Designing a minibinder for a Bacillaceae CBS domain-containing protein

Target sequence: MQAQDMMMHDVHRVNHTDSIRTVLAKLIHEEISGMPVTDQSGNIVAYISEEDIMRYIGKHKDFFVDSLYTVAVIPGDRHPFDERIEEVLDLNVMELADDSVLTASVETAGEEVAALLGKDEVKKLPVEKDGRLVGIISRGDVIRHIFHSKL

Starting binder, 65 residues: QKRLLAEIEEVIVNEDLSPEDRKKYGVEATIQLYDKDGNVLGEPSTYKIPKEDSYLIHTLRELAQ

The two are predicted to dock like this:
């Protein structure tokens, strides 16, 4: 049993040149929490999620610059919430996306897929063939594929 | 010892990180502090900013302009 046997083939994605505006339109319309980012050739380059957007628009702590005799404060939020919301829409997706996304190949063994998805930081697992996005796997997909016939 | 409050910052953002650093960090920021008269206050401080701190990275890029 391999990743290609468990994966969903209808994968929503955005291009690495897309804005967060395009990302949000897709997340809302498709009712999903995140999706892969690809380059022009369809290679997986990042993953963008609602959490990435929340980290940008939410309240931020002050950043302290400290030297031997001197301290300065960079305010956490230089702009009010309404301005941060407008600002985020025009950012390029790669400014927020996680470019260290873990992926599986189509030939990755099912037990390795389960091991990857068992990590807290791995919410979805994009599947690639020769670098190109071909599918995505959730923990639910793995559970259904392995256990549905055994219950 | 007493700490002086800096009034001016100069920020330099380095986006050209090593492959190892790119796994954890988005930018490297070097910050030089000055007093109200424009005198240098201490040595520059360098910070590697976690890549998930996207708003801080954006802020530092704005300050570096």
């Amino acid at each position: 049993m391999q990743a290609q046997d468990m994966m969903m083939h209808d994968v929503h994605r955005v291009n690495h040149t897309d804005s967060i505006r395009t990302v949000l339109a897709k997340l809302i319309h498709e009712e999903i929490s995140g999706m892969p980012v690809t380059d022009q050739s369809g290679n997986i380059v990042a993953y963008i999620s609602e959490e990435d957007i929340m980290r940008y628009i939410g309240k931020h702590k002050d950043f302290f610059v400290d030297s031997l005799y001197t301290v300065a404060v960079i305010p956490g939020d230089r702009h009010p919430f309404d301005e941060r919301i407008e600002e985020v829409l025009d950012l390029n997706v790669m400014e927020l996306a996680d470019d260290s996304v873990l992926t599986a190949s189509v030939e990755t063994a099912g037990e390795e897929v389960a091991a990857l998805l068992g990590k807290d930081e791995v919410k979805k697992l994009p599947v690639e063939k020769d670098g190109r996005l071909v599918g995505i796997i959730s923990r639910g997909d793995v559970i259904r594929h392995i256990f549905h016939s055994k219950l | 010892q007493k700490r002086l409050l800096a009034e001016i910052e100069e920020v330099i953002v380095n986006e050209d990180l090593s492959p190892e650093d790119r796994k954890k960090y988005g930018v490297e920021a070097t910050i030089q502090l000055y007093d109200k008269d424009g005198n240098v206050l201490g040595e520059p401080s360098t910070y590697k900013i976690p890549k998930e701190d996207s708003y801080l990275i954006h802020t530092l890029r704005e300050l570096a302009q």

The site centers on two target strands, F63 to D66 and V71 to I74, and the loop between them. The binder's N-terminal segment forms backbone hydrogen bonds with target Y69 and V71, and its strands cover target F63, V65 and A72. Its second helix lies against target Y56, F63, I74 and R78, near the acidic E87.

All structures and binding effects described here are computed, and none has been measured. Edits always refer to the binder. Each mutant is built on and compared with the reference, the best design up to that point.

E9I is predicted to be neutral. Binder E9 only grazes target A72 and V73, whereas the isoleucine rests against target I74. Although the two nonpolar side chains suit each other, the contact brings no evident gain, and the starting design remains the reference.

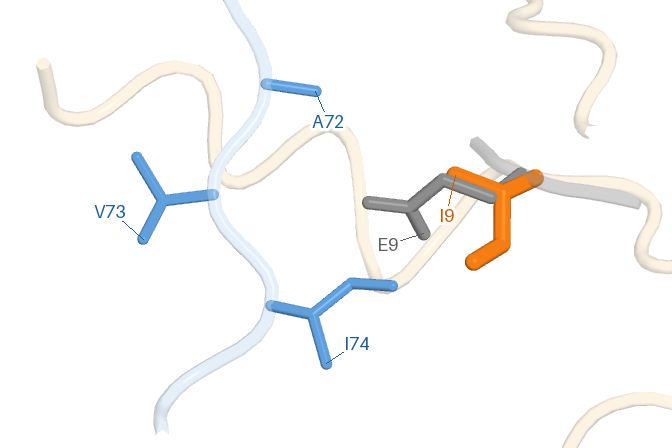
E9I beside target A72, V73 and I74, with the old side chain in gray, the new one in orange and target residues in blue. Here and below, any dashes link polar atoms that lie close in one sampled model; only those that persist from model to model count as bonds in the text.

H58R/E62Y is predicted to bind more tightly. Binder H58 simply lies against target Y56. The longer, positively charged arginine keeps that contact, adds a hydrogen bond to Y56, reaches target L91 and forms salt bridges with target E87 and E95. At binder position 62, tyrosine trades a salt bridge with target R78 for packing against it, and removes a negative charge close to target E87. Binder Y55 also gains contact with target D77. A better charge match with this acidic patch is a plausible explanation, though either edit could contribute. This mutant becomes the reference.

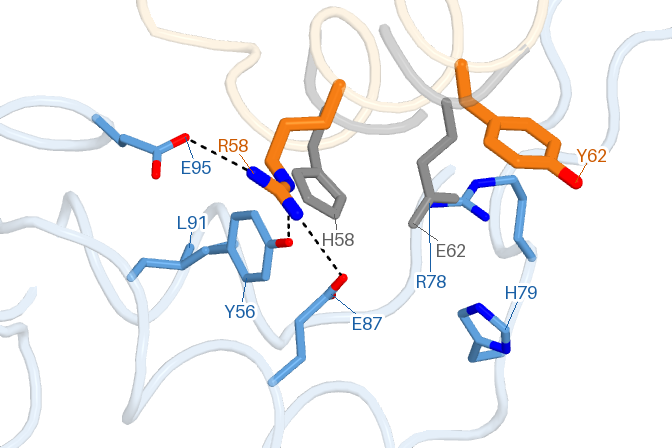
H58R/E62Y with target Y56, R78, E87, L91 and E95.

L4E leaves predicted binding about the same. Binder position 4 hydrogen bonds to target Y69 and V71 through its backbone, which glutamate does just as leucine does. The side chain seems to matter little here, and the edit is not kept.

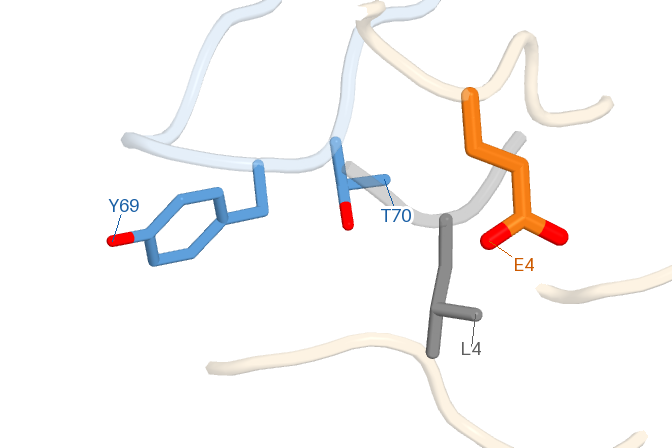
L4E next to target Y69 and T70.

L4I/R58K is also neutral in the calculation. Isoleucine preserves the backbone bonds of binder position 4. Lysine at 58 retains the packing against target Y56 and the salt bridge with target E95, but gives up the Y56 hydrogen bond and the contacts with target E87 and L91. A long cationic side chain reaching E95 may be sufficient. The reference stands.

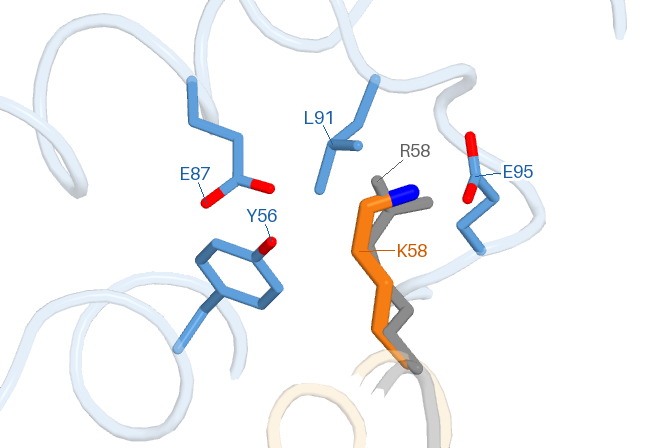
R58K among target Y56, E87, L91 and E95.

R22K makes no appreciable difference to predicted binding. Binder R22, in the first helix, has no persistent contact with the target, and the lysine merely brushes target S100. This charge-preserving swap at the periphery is not carried forward.

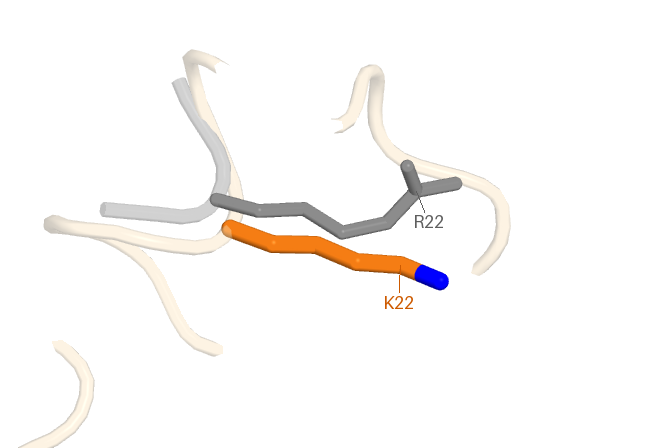
R22K, with no target residue near enough to be drawn.

Q32Y is favored by the calculation. Neither glutamine nor tyrosine at this position in the binder's second strand touches the target consistently. Elsewhere, binder R3 gains packing against target T70, and binder S45 gains a hydrogen bond to the backbone of target D66. Tyrosine is a good strand former and may steady the sheet, so the benefit could be indirect. Q32Y joins the reference.

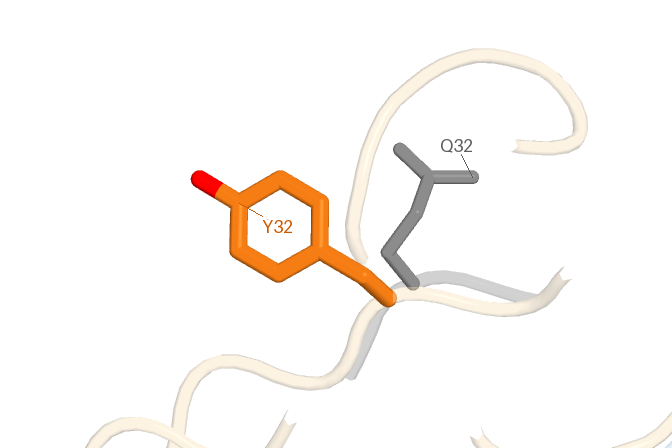
Q32Y, with no target residue within drawing range.

Y47L/E52D/R58Y is predicted to bind much more weakly. Binder Y47 covers target F63 and V65 and hydrogen bonds to the backbone of target D66; leucine, smaller and without a hydroxyl, keeps only F63. Aspartate at 52 stays against target R55 and adds a hydrogen bond involving the backbone. Tyrosine at 58 still contacts target Y56 and L91, but loses arginine's hydrogen bond and salt bridges. Binder L33, I49 and K51 also lose contact with target V65, F63 and D99, respectively. The damage is widespread and cannot be assigned to one edit. None is kept.

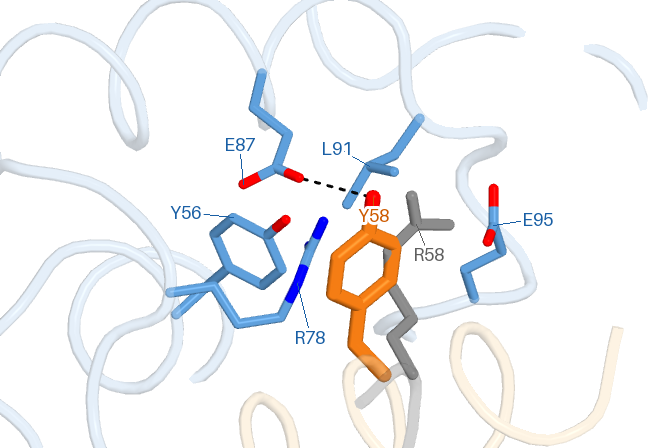
R58Y with target Y56, R78, E87, L91 and E95.

L4E, now made on the reference containing Y32, is again predicted to be neutral. The backbone bonds to target Y69 and V71 persist, and the reference retains its leucine.

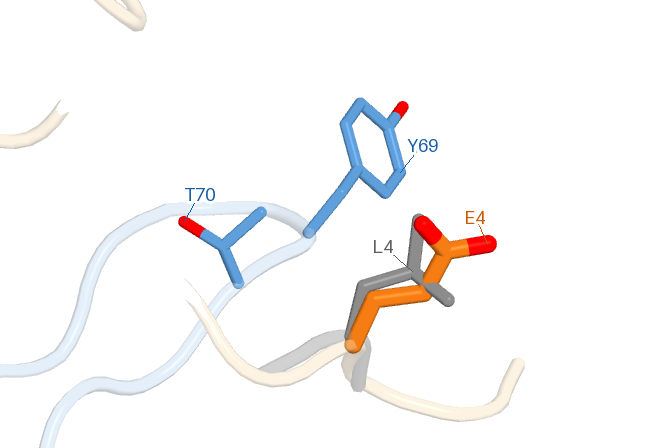
L4E alongside target Y69 and T70.

L5F/Y55L/L56K is strongly disfavored by the calculation, which yields no reliable binding mode. In the reference, binder L5 only skims target V71 and V73. Binder Y55 is far more engaged, touching target Y56, H60, D77 and R84 and hydrogen bonding to the backbone of target R78, while binder L56 sits against target F63. Losing the tyrosine's ring and hydroxyl could be costly, as could placing a charge against F63, but this mutant does not separate the effects. It is discarded.

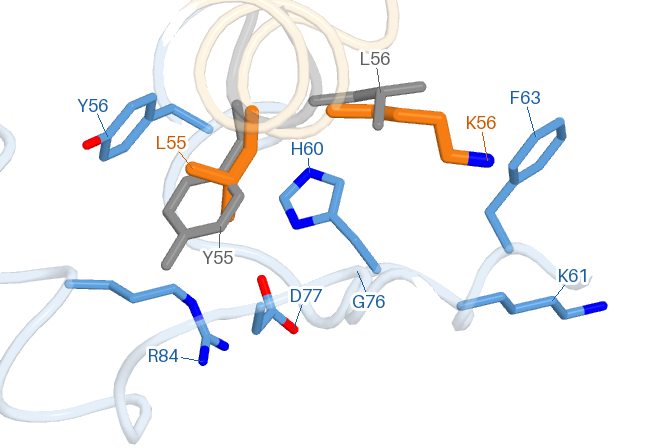
Y55L/L56K with target Y56, H60, F63, D77 and R84.

L5P/R58H/Y62E is predicted to bind more weakly. Proline at binder position 5 still grazes target V71, and the other edits restore the starting residues. Histidine at 58 is left with only packing against target Y56. Glutamate at 62 regains its salt bridge with target R78, where the tyrosine has no lasting contact in this reference. Binder L33 loses target A72, and binder Y55 loses target D77. The result fits the earlier gain from H58R/E62Y, although proline may add a cost of its own. The reference is unchanged.

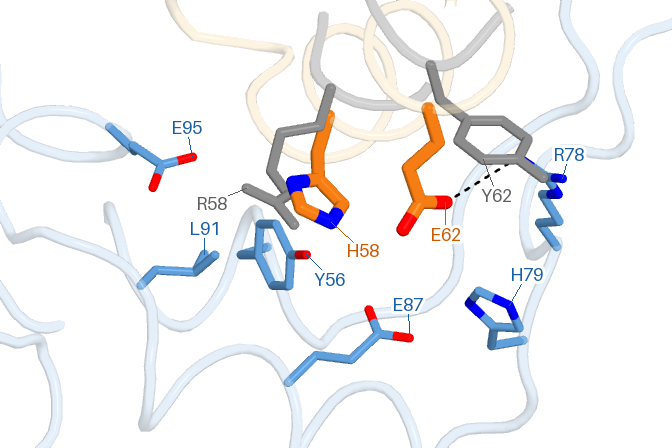
R58H/Y62E with target Y56, R78, E87, L91 and E95.

A6Y is predicted to be deleterious. Binder A6 nestles against target T70 and shares a backbone hydrogen bond with target V71. Tyrosine contacts T70 and target A72, but that bond disappears, as does the one from binder L4 to V71. Binder R3 and I8 also lose their packing against target Y69 and I74, respectively. The bulky ring probably pries this segment away from the target strand, and alanine is retained.

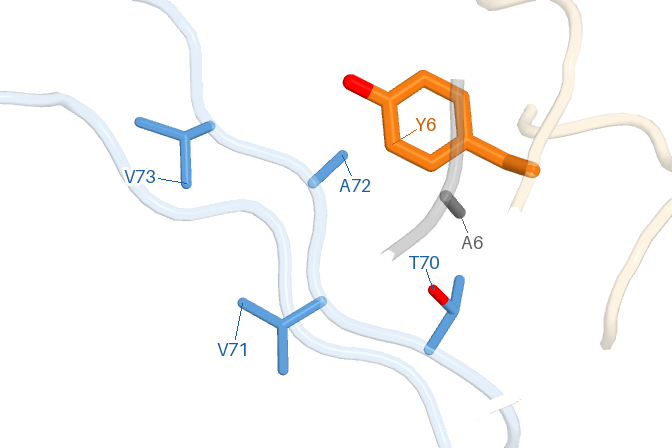
A6Y against target T70, V71, A72 and V73.

L4E/E9H/Y34R is predicted to bind more tightly. Binder E4 maintains the backbone bonds to target Y69 and V71, while binder positions 9 and 34 have no consistent target contact before or after. The contacts therefore do not explain the gain. Since L4E alone is neutral in the calculation, the other edits or the combination may be responsible. All three enter the reference.

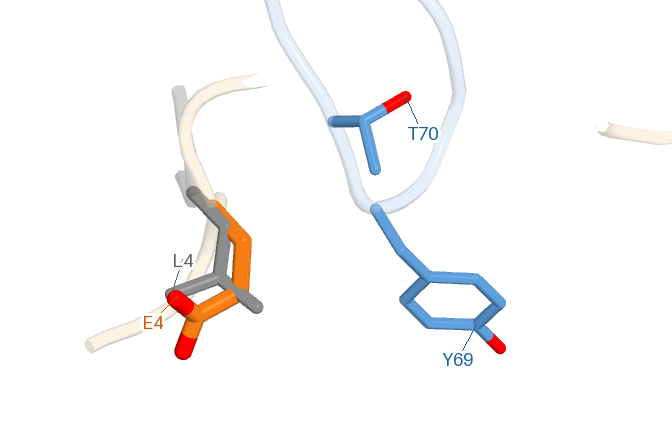
L4E near target Y69 and T70.

R58W carries a large predicted penalty. Tryptophan still lies against target Y56, but the hydrogen bond to it, the contact with target L91 and the salt bridges with target E87 and E95 all vanish. As lysine is tolerated here, the likely cause is the loss of positive charge, perhaps compounded by the rigid, bulky ring. Arginine stays.

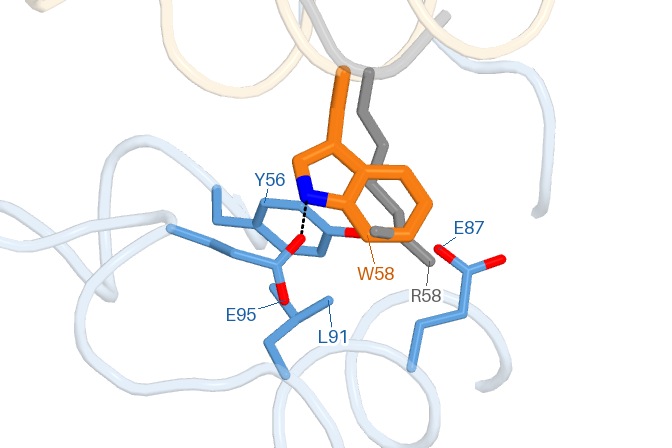
R58W among target Y56, E87, L91 and E95.

L63E is predicted to weaken binding greatly. Binder L63 makes a hydrophobic contact with target I74, and with glutamate in its place no dependable complex is modelled. Burying a carboxylate against isoleucine would strip it of water without supplying a partner, which may account for the result. The edit is rejected.

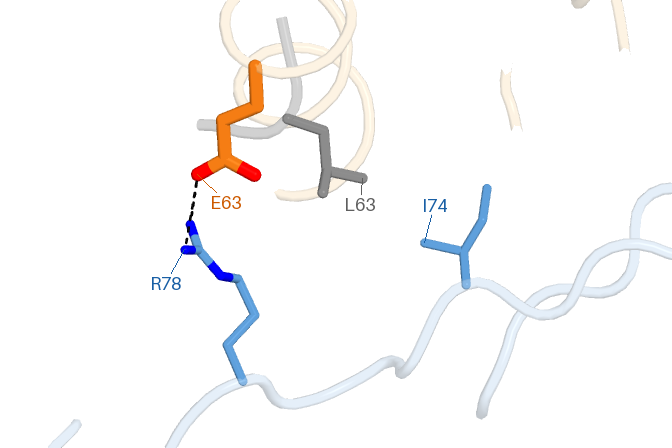
L63E near target I74 and R78.

L56F is predicted to be neutral. Like the leucine, phenylalanine contacts target F63, and it also extends to target I74. Binder S54 gains a hydrogen bond to the backbone of target E95, while binder I49 loses its contact with F63. The gains and the loss may offset each other, and the reference keeps L56.

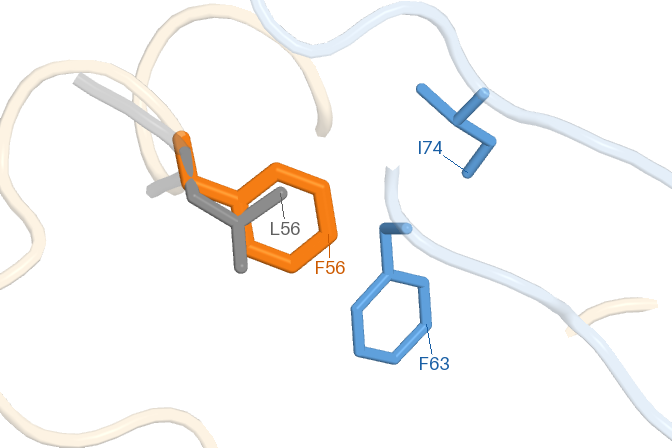
L56F with target F63 and I74.

E52W/T59Y is disfavored by the calculation. Tryptophan at binder position 52 lies against target R55, as glutamate does. Tyrosine at 59 keeps threonine's contact with target R78 and adds target I74, which binder L56 now touches too. However, binder L63 loses I74, binder Y55 loses target D77, and binder R58 loses its hydrogen bond to target Y56. The added bulk may displace the helix, though the share of each edit is unknown. Neither is carried forward.

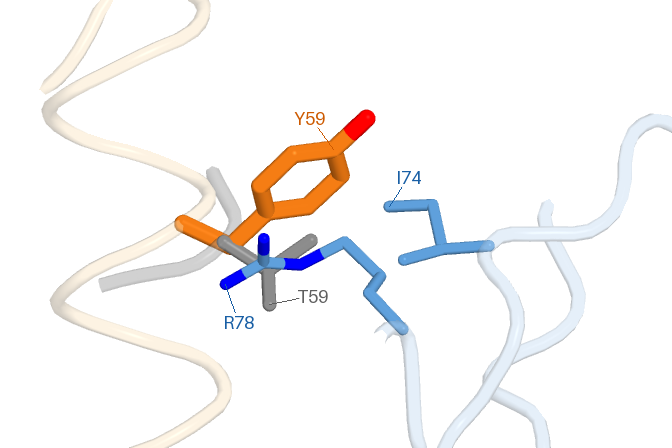
T59Y beside target I74 and R78.

E4D/A6D is predicted to bind more weakly. In the reference, binder E4 and A6 make the backbone bonds to target Y69 and V71, and A6 rests on target T70. Neither aspartate holds a stable contact, and binder R3 loses both its salt bridge with target D66 and its packing against D66 and Y69. Aspartate is poorly suited to extended, strand-like conformations, which may explain why the segment comes loose. The reference stays as it is.

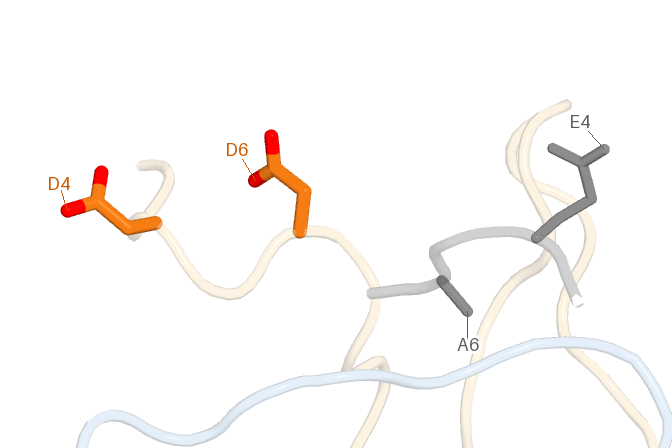
E4D/A6D, with the old binder laid onto the new pose and no target residue close enough to be drawn.

L56K is predicted to be strongly deleterious. The leucine's contact with target F63 gives way to a model with no trustworthy binding mode. This edit alone is thus enough to reproduce the kind of loss seen with L5F/Y55L/L56K, leaving the effect of Y55L unresolved. With phenylalanine tolerated, binder position 56 appears to need a hydrophobic side chain. Lysine is not adopted.

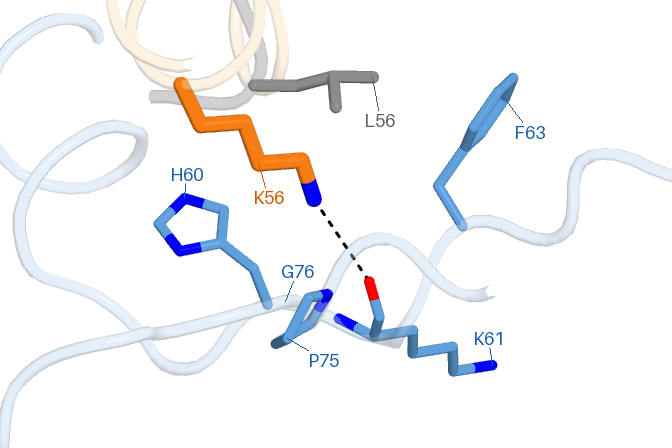
L56K near target H60, K61, F63, P75 and G76.

R58K/L63I is predicted to bind about as tightly as the reference. Lysine keeps the packing against target Y56 and L91 and the salt bridge with target E95, though not the Y56 hydrogen bond or the bridge to target E87. Isoleucine takes over leucine's contact with target I74, and binder Y55 gains packing against target R78. Both edits preserve the chemistry of their positions, and neither is kept.

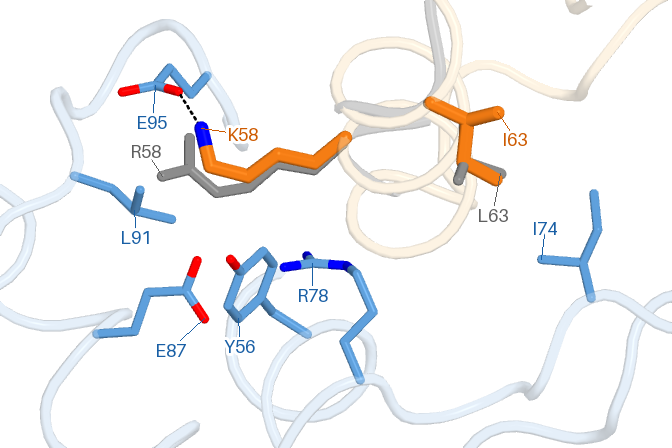
R58K/L63I with target Y56, I74, R78, E87, L91 and E95.

The best design overall combines L4E/E9H/Q32Y/Y34R/H58R/E62Y. It is predicted to bind much more tightly than the starting binder, and its interface is modelled with confidence.

Final binder sequence: QKRELAEIHEVIVNEDLSPEDRKKYGVEATIYLRDKDGNVLGEPSTYKIPKEDSYLIRTLRYLAQ

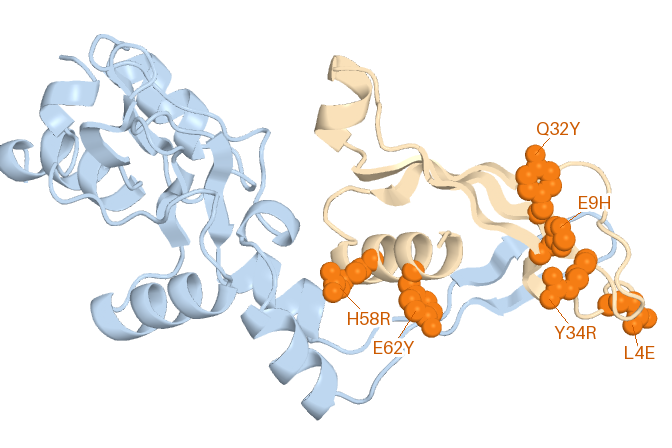
The whole final complex, with the target in pale blue, the binder in pale orange and the side chains that differ from the start as orange spheres.

The predictions favor a binder that covers the target's hydrophobic strands and brings a positive charge to the neighboring acidic patch. Binder position 56 suits leucine or phenylalanine against target F63, and position 63 suits leucine or isoleucine against target I74. Position 58 suits arginine or lysine, lying along target Y56 and reaching target E95. Binder I31, L33, Y47 and I49 complete the cover over target F63, V65 and A72, and binder Y55 occupies the site around target Y56, H60 and R84. These remain in the best design, but none is tested on its own.

At the N-terminus, the calculation favors intact backbone pairing with target Y69 and V71, with a small alanine at binder position 6 and leucine, isoleucine or glutamate at 4. It also favors Y32, away from the interface. The changes to avoid, on these predictions, are lysine at binder position 56, glutamate at 63, an uncharged ring at 58, a bulky residue at 6, aspartates at both 4 and 6, and large aromatics at both 52 and 59.